A lone tryptophan sits in a helix near the C-terminus of this target, a LOB domain-containing protein from Brassica. Its broad indole ring offers a partner both a hydrophobic face and a hydrogen-bond donor. The binder is an antibody Fv, and each step makes one or more substitutions in the running best. All structures are computed, and every statement about binding rests on a prediction for the modelled interface, not on a measurement.

Target sequence: MEALGTDTKHGRCCVCMVKNKICTRKCEFAAYFPNEMQGDYEAGTKLFGTPNIIRMMKLAPHEQKHLLASSILKEGAAWIRGGYGVI

Starting design: VH: EVQLVESGGDLVKPGGSLKLSCAASRFDSLILLMSWVRQTPDKRLEWVATIIYGDVMIYYPDSVKGRFTISRDNAKNTLYLQMSSLRSEDTAMYYCARIRRGTMDYWGQGTSVTVSS VL: DVVMTQTPLSLPVSLGDQASISCRSSQSLLTSDGNTYLHWYLQKPGQSPKVLMYKVSNRASGVSDRFSGSGSGTDFTLKISRVEAEDLGVYFCSQFQPRSSTFGAGTKLELK

The predicted pose of the binder on its target:
């Protein structure tokens, strides 16, 4: 598959990976769900689903988006992988 | 750590309305899932509503659907339950609860609602 | 809706007894992710409920190893190996789904 341009120097963010879409520098999710978080993101999708994650991220004010993304990843990881160490 | 404090419970007449509040302490992570659960006088527990961040996922059982509205104000860390068309069977202690890892892992102390003539 | 049926509804015991509480669901609780979201809560007198066991067999933090949970599908059991005074109260089983959560009617563990 040919490269699609200079905007694809890194792996696709988790959202674009799931949607099988090109991840450009204008991607609204790349800063929050970078490719290296794919394991935690997959766990989060089992709890919320990518459509709901996108909707939560779009509804959140800009200043809350990092905290929200972190919370989604932590909850998914804890839900799917943590049967022990729950608070 | 999370602390949950319910308020707004009262004695109301059938057909009346009441708004409950639940104040939550903040963490370094957002509380994504919260619920209202009520305990009726016979001590049975009944789930009443669940809300996920904002209004993305909101669910009710048929017994309250159309009469109760869950909402939250993330800036105030407060969960609400607007109740209308109240009936005698809505008499209960109302708890708010945080949901983590599929469990209600923190419950408040409850606020009492009595619906009576 | 998933109906949760607990038996017995009242369980009189002497301290030191073994106790066993049954919970049955109207549908299998095994989800497609391989987990079973069946939980146990304990409500001690004058208190709100607190999580005791989660996902069938996992003890919540601070819960004594005298408690154990087992079961699969639709049939689940909570056991207490030696009842102590602090164990008295009402035990609820529960299933969790984001769209619907339901509770058993409760089992009151009380002294004879």
């Amino acid at each position: 598959m040919e490269a699609l341009g200079t905007d694809t120097k890194h792996g696709r963010c988790c959202v674009c990976m799931v949607k099988n879409k090109i991840c450009t520098r204008k991607c609204e999710f790349a800063a929050y769900f970078p490719n290296e978080m794919q394991g935690d993101y997959e766990a989060g999708t089992k709890l919320f689903g990518t459509p709901n994650i996108i909707r939560m991220m779009k509804l959140a004010p800009h200043e809350q988006k990092h905290l929200l993304a972190s919370s989604i990843l932590k909850e998914g990881a804890a839900w799917i992988r943590g049967g022990y160490g729950v608070i | 750590e999370v602390q949950l404090v319910e308020s707004g419970g009262d004695l109301v007449k059938p057909g009346g309305s009441l708004k409950l509040s639940c104040a939550a302490s903040r963490f370094d992570s957002l509380i994504l899932l919260m619920s209202w659960v009520r305990q009726t006088p016979d001590k049975r527990l009944e789930w009443v509503a669940t809300i996920i961040y904002g209004d993305v996922m909101i669910y009710y059982p048929d017994s309250v659907k159309g009469r109760f509205t869950i909402s939250r104000d993330n800036a105030k860390n407060t969960l609400y339950l607007q109740m209308s068309s109240l009936r005698s069977e809505d008499t209960a202690m109302y708890y708010c609860a945080r949901i983590r890892r599929g469990t209600m892992d923190y419950w408040g102390q409850g606020t009492s609602v009595t619906v009576s003539s | 809706d998933v109906v949760m049926t607990q038996t017995p509804l009242s369980l009189p015991v002497s301290l030191g007894d073994q106790a066993s509480i049954s919970c049955r669901s109207s549908q299998s609780l095994l989800t497609s992710d391989g987990n079973t979201y069946l939980h146990w809560y304990l409500q001690k007198p004058g208190q709100s409920p607190k999580v005791l066991m989660y996902k069938v067999s996992n003890r919540a933090s601070g819960v004594s190893d005298r408690f154990s949970g087992s079961g699969s599908g639709t049939d689940f059991t909570l056991k207490i190996s030696r009842v102590e005074a602090e164990d008295l109260g009402v035990y609820f089983c529960s299933q969790f789904q984001p769209r619907s959560s339901t509770f058993g009617a409760g089992t009151k563990l009380e002294l004879k």

Numbering runs sequentially along each chain. Antibody residues are marked heavy-chain or light-chain, and unmarked residues belong to the target.

At the start, light-chain Y37 and light-chain F96 lie against the tryptophan, W79. Heavy-chain CDR-H1 covers F48, L67, L68, S71 and I72, while CDR-H2 reaches F48, N52, R55, M56, A60 and L68. In CDR-H3, heavy-chain R100 forms a salt bridge with E75, and heavy-chain R101 binds the same glutamate through its backbone.

The first step combines heavy-chain L32S, heavy-chain D55S and light-chain Y37W, and is predicted to be strongly deleterious. The original leucine rests on S71 and I72, the aspartate grazes R55 and L59, and the tyrosine meets W79. The variant cannot be placed on the target with confidence. Lost hydrophobic bulk or crowding at W79 could be responsible, but the effects cannot be separated.

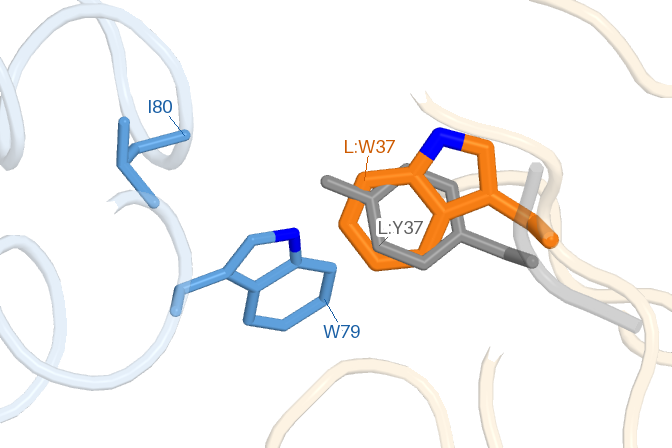
Light-chain Y37W, laid onto the earlier pose, is shown near W79 and I80, with the old side chain gray, the new one orange and target residues blue. Dashes in these pictures mark polar contacts in a single prediction; some don't hold up in repeat predictions, and the text doesn't count them.

Light-chain S61Y, in CDR-L2, is predicted to be neutral. The serine has no consistent partner, whereas the tyrosine reaches I87, the target's terminal residue. Contact with a potentially mobile chain end may be worth little, and the serine stays.

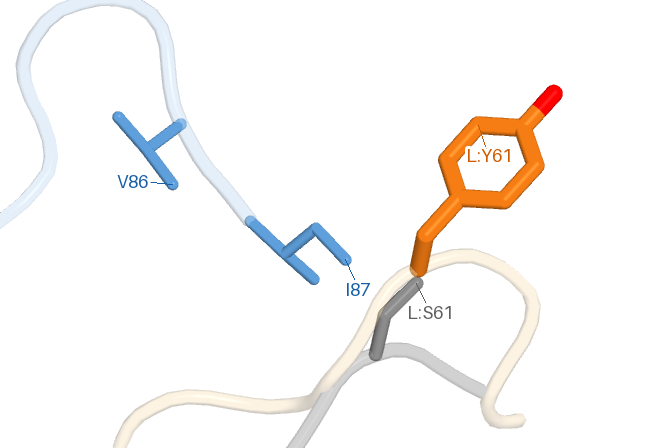
Light-chain S61Y is shown with V86 and I87.

With heavy-chain G54K, predicted affinity is higher. The glycine in CDR-H2 makes no lasting contact, but lysine's long side chain can donate a hydrogen bond to the backbone of L59, which plausibly secures this edge of the site. Elsewhere, light-chain P98 gains contact with L47 and heavy-chain V56 loses contact with R55. This variant becomes the running best.

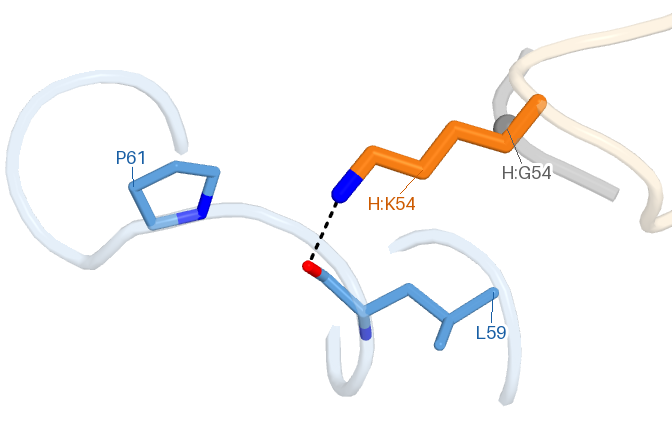
Heavy-chain G54K is shown with L59 and P61.

Heavy-chain G102E, in CDR-H3, is expected to give a much weaker binder. The glycine only brushes E75 and W79, and the glutamate makes similarly faint contact with L47 and W79 in a shifted pose. Heavy-chain V56 regains R55, but heavy-chain D55 loses a salt bridge to that arginine and light-chain F96 comes away from W79. A carboxylate is probably ill suited to a space bordered by hydrophobic residues and another acid. The substitution is dropped.

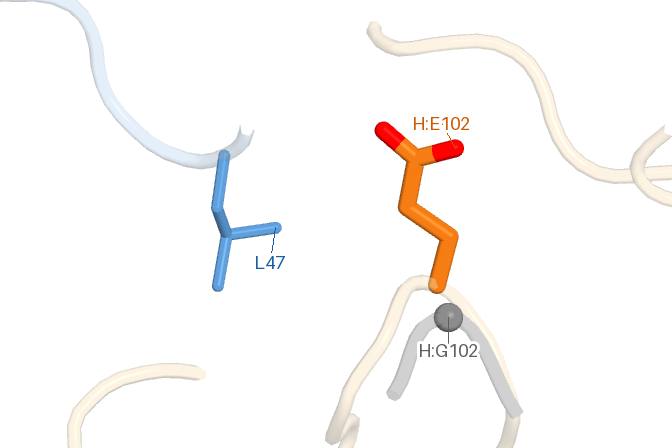
Heavy-chain G102E is shown near L47, with the old binder laid onto the new pose.

The next step joins heavy-chain Y53L, heavy-chain R100K and light-chain D33V, and predicted affinity falls sharply. Beforehand, the tyrosine lies across M56, A60 and L68, the arginine by now only skims E75, and the aspartate touches I80. No reliable pose emerges for the variant. The tyrosine has the most contact to lose, though this step cannot single it out, and none of the three substitutions is kept.

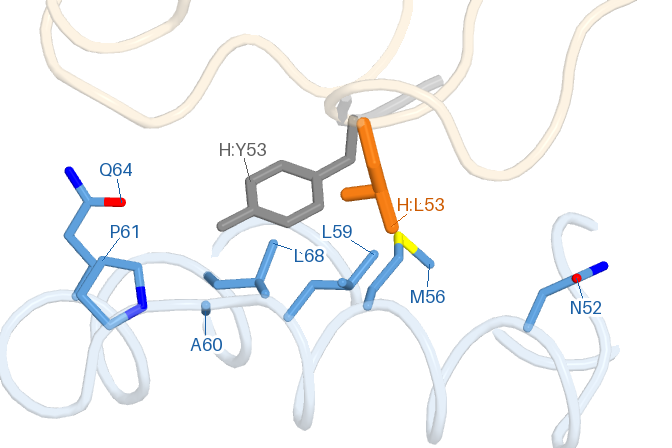
Heavy-chain Y53L, laid onto the earlier pose, is shown among N52, M56, L59, A60, P61, Q64 and L68.

Heavy-chain G102P together with light-chain F96L is predicted to be beneficial. The proline settles against W79, which the glycine hardly reached, while the leucine in CDR-L3 makes less contact with the indole than the phenylalanine did. Heavy-chain I99 also comes onto W79, and heavy-chain V56 returns to R55. Proline offers a compact nonpolar ring and restricts the backbone, so the pair may let CDR-H3 fit the tryptophan more closely. Neither substitution can be credited alone, and both enter the running best.

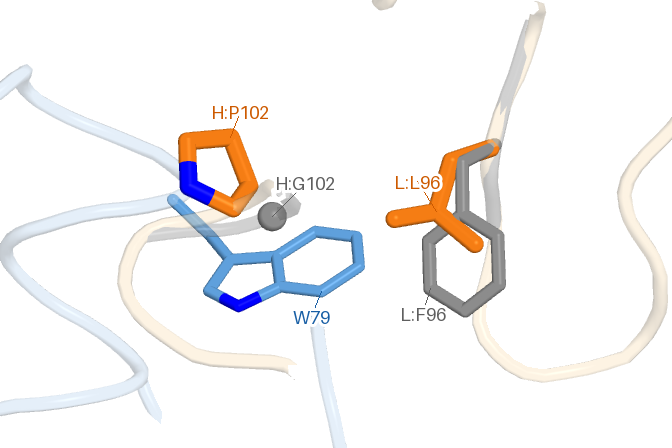
Heavy-chain G102P and light-chain F96L are shown around W79.

For heavy-chain Y53M, the expectation is a much weaker binder. Methionine retains the tyrosine's contacts with M56 and L68 but misses A60. The hydrogen bonds from heavy-chain K54 to the L59 backbone and from light-chain Y37 to the W79 backbone also disappear. Hydrophobicity alone seems insufficient here, perhaps because a flexible chain cannot fill the space as a flat ring does. The tyrosine is retained.

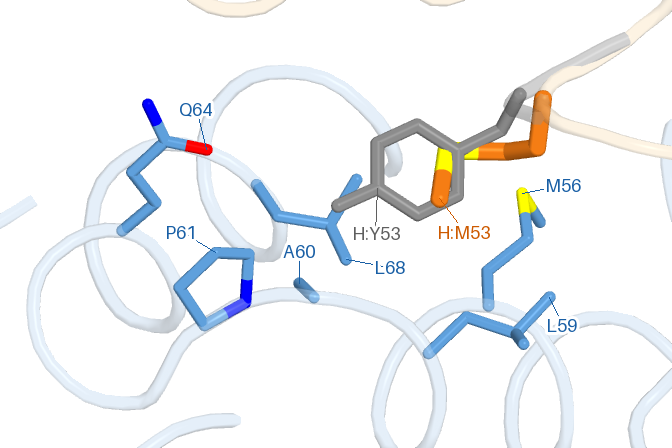
Heavy-chain Y53M is shown with M56, L59, A60, P61, Q64 and L68.

Heavy-chain L30I, in CDR-H1, leaves predicted affinity essentially unchanged. Both isomers lie against L67 and L68, suggesting that this patch accepts either branching pattern. Light-chain Y54 gains a hydrogen bond to the G85 backbone without evident benefit, and the running best keeps its leucine.

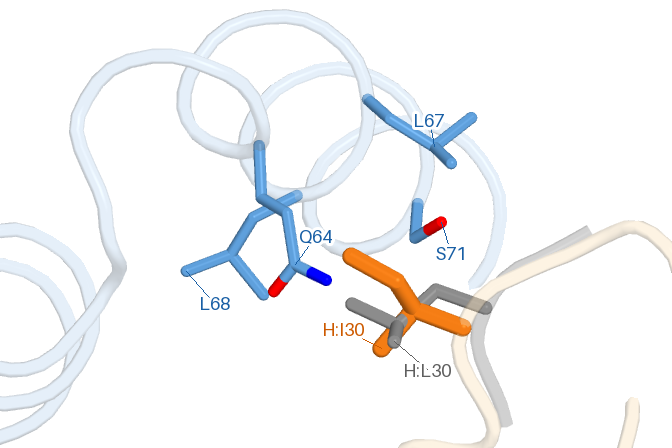
Heavy-chain L30I is shown with Q64, L67, L68 and S71.

Pairing heavy-chain V56D with heavy-chain R101V is predicted to be highly deleterious. The aspartate forms a salt bridge with R55, but gives up the valine's packing against N52, R55 and M56 and its backbone hydrogen bond to R55. In CDR-H3, the arginine's backbone bond to E75 and contacts with A78 and Y84 give way to glancing contacts with L47, W79, G83 and Y84.

The pose shifts, and heavy-chain R100 recovers its salt bridge with E75, while heavy-chain K54, M57 and I99 lose their holds on L59, F48 and W79, respectively. The new charge pairs apparently do not repay the lost fit, and both substitutions are discarded.

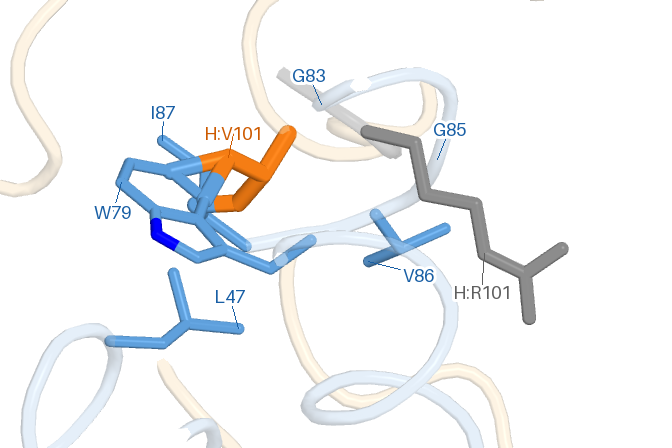
Heavy-chain R101V is shown with L47, W79, G83, G85, V86 and I87, with the old binder laid onto the new pose.

Heavy-chain Y53W lowers predicted affinity. The tryptophan keeps the contacts with M56, A60 and L68 and adds a hydrogen bond to the M56 backbone, so the contacts do not explain the decline. It costs less than methionine does, consistent with a preference for an aromatic ring of about tyrosine's size. Tyrosine again stays.

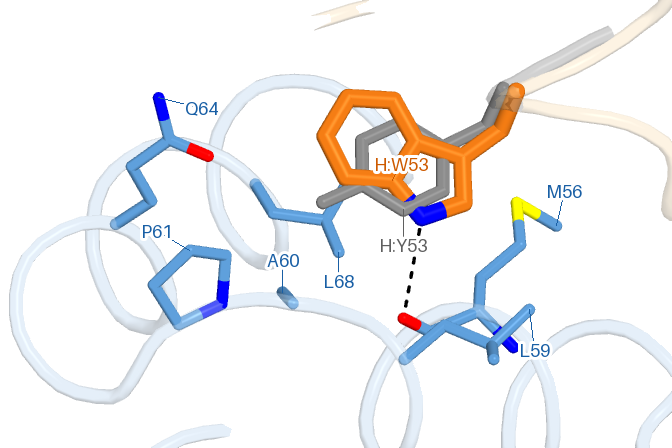
Heavy-chain Y53W is shown with M56, L59, A60, P61, Q64 and L68.

Heavy-chain R101F is expected to bind far more weakly. The backbone bond to E75 survives, but the phenyl ring lies on L47 and W79, whereas the arginine lies on A78 and Y84. Heavy-chain I99 and P102 both lose W79, and light-chain D33 loses I80. The ring appears to displace neighbors that already serve the tryptophan well, and it is not adopted.

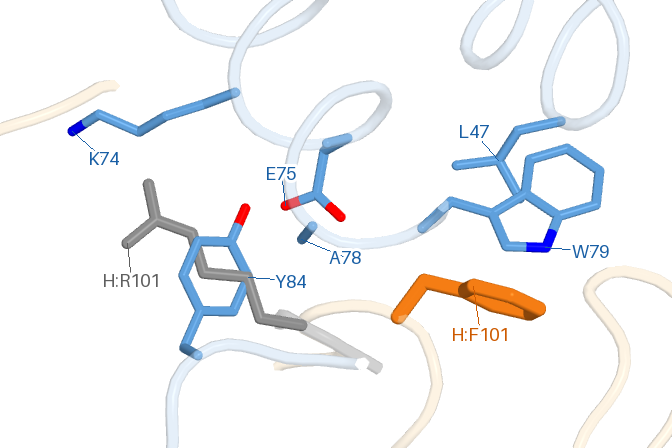
Heavy-chain R101F is shown with L47, K74, E75, A78, W79 and Y84.

A step combining heavy-chain L33Y, R100Y and R101G yields what is expected to be a stronger binder. In CDR-H1, the leucine's contacts with F48 and E75 are replaced by tyrosine packing on L47 and W79 and a backbone hydrogen bond to E75. Heavy-chain Y100 spreads across E75, A78, G83 and V86, where the arginine scarcely engaged E75. The glycine gives up its predecessor's backbone bond and packing, and passes lightly by A78, W79 and the loop from G82 to Y84.

Heavy-chain L32 gains contact with L68 and a backbone bond to E75, and heavy-chain L30 a backbone bond to S71. These gains come despite the loss of the heavy-chain K54 bond to L59, a light-chain K55 bond to the W79 backbone and the light-chain P98 contact with L47. The glycine may make room for the two rings, although no individual contribution is isolated. All three pass into the running best.

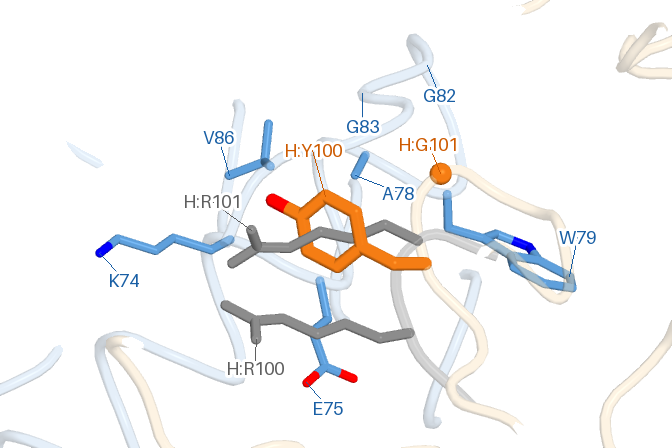
Heavy-chain R101G and R100Y are shown with K74, E75, A78, W79, G82, G83 and V86.

Heavy-chain D28K, in CDR-H1, is neutral in the prediction. Both residues touch I87, and the lysine adds a backbone-to-backbone hydrogen bond with it, while heavy-chain R98 gains a bond to the G85 backbone. Even a charge reversal seems to matter little beside the target's tail, and the aspartate remains.

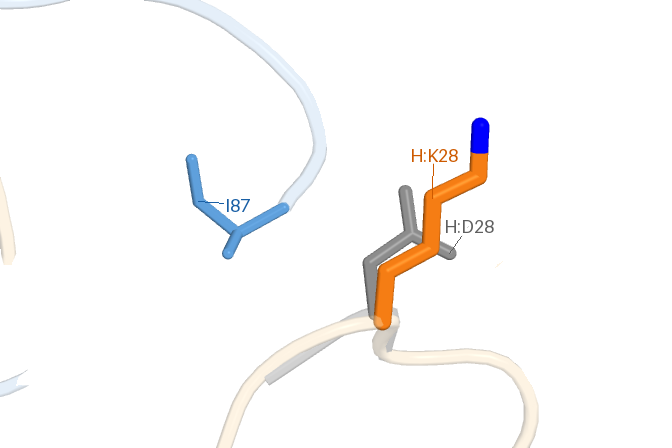
Heavy-chain D28K is shown beside I87.

Predicted affinity also holds steady with heavy-chain R98Y, at the base of CDR-H3. The arginine's hydrogen bond to the V86 backbone is exchanged for packing and a hydrogen bond with E75. Meanwhile heavy-chain Y100 loses E75, heavy-chain L32 loses F48 and light-chain D33 loses I80. Gains and losses probably cancel, and the running best is unchanged.

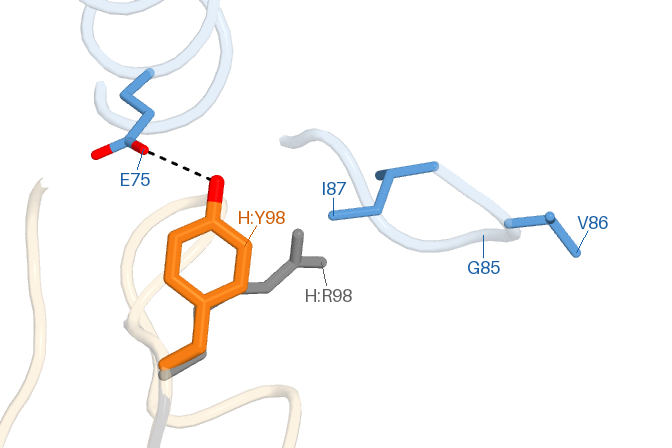
Heavy-chain R98Y is shown with E75, G85, V86 and I87.

Heavy-chain P102T with heavy-chain Y106L is predicted to be deleterious. Threonine still meets W79, and the leucine loses only the tyrosine's slight contact with I87. However, heavy-chain M57 leaves F48, heavy-chain I99 leaves W79 and light-chain D33 leaves I80. Proline may be holding CDR-H3 in a useful shape, though the second substitution could also contribute. Neither is carried forward.

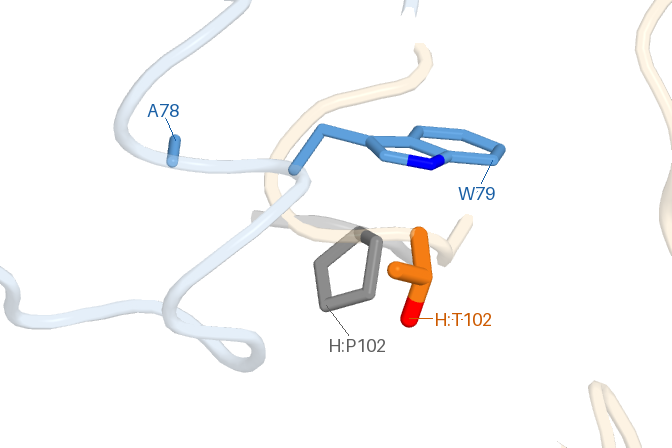
Heavy-chain P102T is shown with A78 and W79.

When heavy-chain Y33V, heavy-chain P102V and light-chain Y37F are made together, predicted affinity is much lower. Heavy-chain V33 reaches only F48, forfeiting the tyrosine's packing on L47 and W79 and its backbone bond to E75. Heavy-chain V102 and light-chain F37 both stay on W79, but the latter lacks the tyrosine's hydrogen bonds to it. Heavy-chain L32 also loses L68 and E75. New polar contacts to L59, E75 and K46 apparently cannot compensate, and the set is rejected.

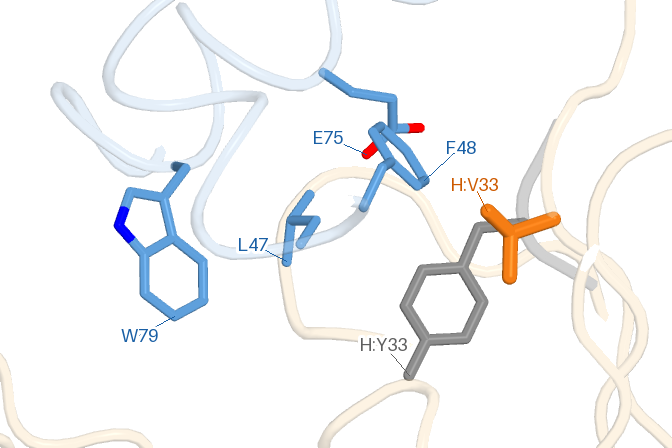
Heavy-chain Y33V is shown with L47, F48, E75 and W79.

Light-chain Y37F on its own is predicted to be neutral. The CDR-L1 ring still lies against W79, although its hydrogen bonds to that residue vanish, as do the contacts of light-chain D33 and N35 with I80. The hydroxyl therefore seems dispensable, which points to one or both heavy-chain valines as the main cause of the preceding loss. The running best keeps the tyrosine.

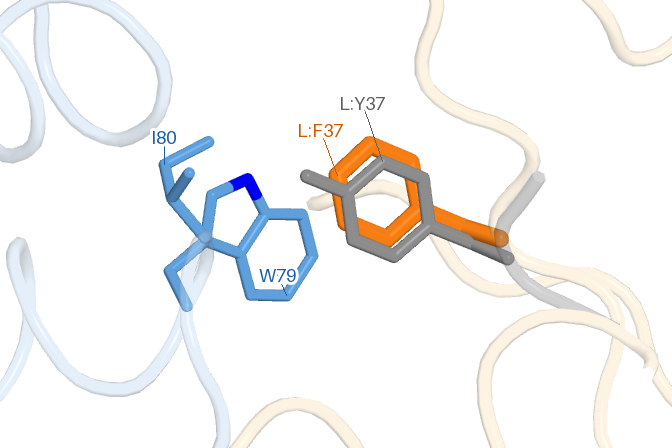
Light-chain Y37F is shown with W79 and I80.

The best design overall carries heavy-chain L33Y, G54K, R100Y, R101G and G102P with light-chain F96L. It has a confidently modelled interface and is expected to be a much stronger binder than the starting design.

Final design: VH: EVQLVESGGDLVKPGGSLKLSCAASRFDSLILYMSWVRQTPDKRLEWVATIIYKDVMIYYPDSVKGRFTISRDNAKNTLYLQMSSLRSEDTAMYYCARIYGPTMDYWGQGTSVTVSS VL: DVVMTQTPLSLPVSLGDQASISCRSSQSLLTSDGNTYLHWYLQKPGQSPKVLMYKVSNRASGVSDRFSGSGSGTDFTLKISRVEAEDLGVYFCSQLQPRSSTFGAGTKLELK

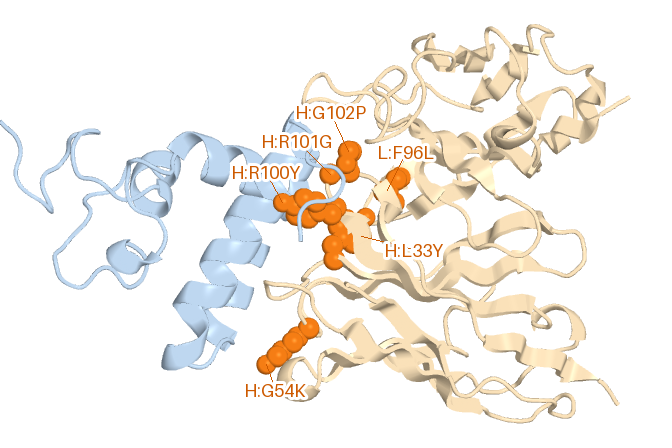
The final complex is shown with the target pale blue, the binder pale orange and the side chains that differ from the start as orange spheres.

The predictions favor a binder that encloses W79 with closely fitted, largely nonpolar side chains from both chains: heavy-chain Y33, I99 and P102, and light-chain Y37, L96 and P98. Light-chain position 37 does as well with phenylalanine as with tyrosine. Nearby, the favored combination has tyrosine at heavy-chain 100, covering E75, A78, G83 and V86, and glycine at heavy-chain 101, with E75 held by backbone hydrogen bonds from CDR-H1.

Across the rest of the helical surface, the preferred design has tyrosine at heavy-chain 53 against M56 and L68, leucine or isoleucine at heavy-chain 30, and aliphatic side chains at heavy-chain 32 and 56. Lysine is favored over glycine at heavy-chain 54, although its bond to L59 does not persist.

The predictions argue against an acid at heavy-chain 102, a phenyl ring at heavy-chain 101, and methionine or tryptophan at heavy-chain 53. They also disfavor the combinations that replace heavy-chain P102 or trade packing for salt bridges, and they show no clear reward for extra contacts with the tail at I87.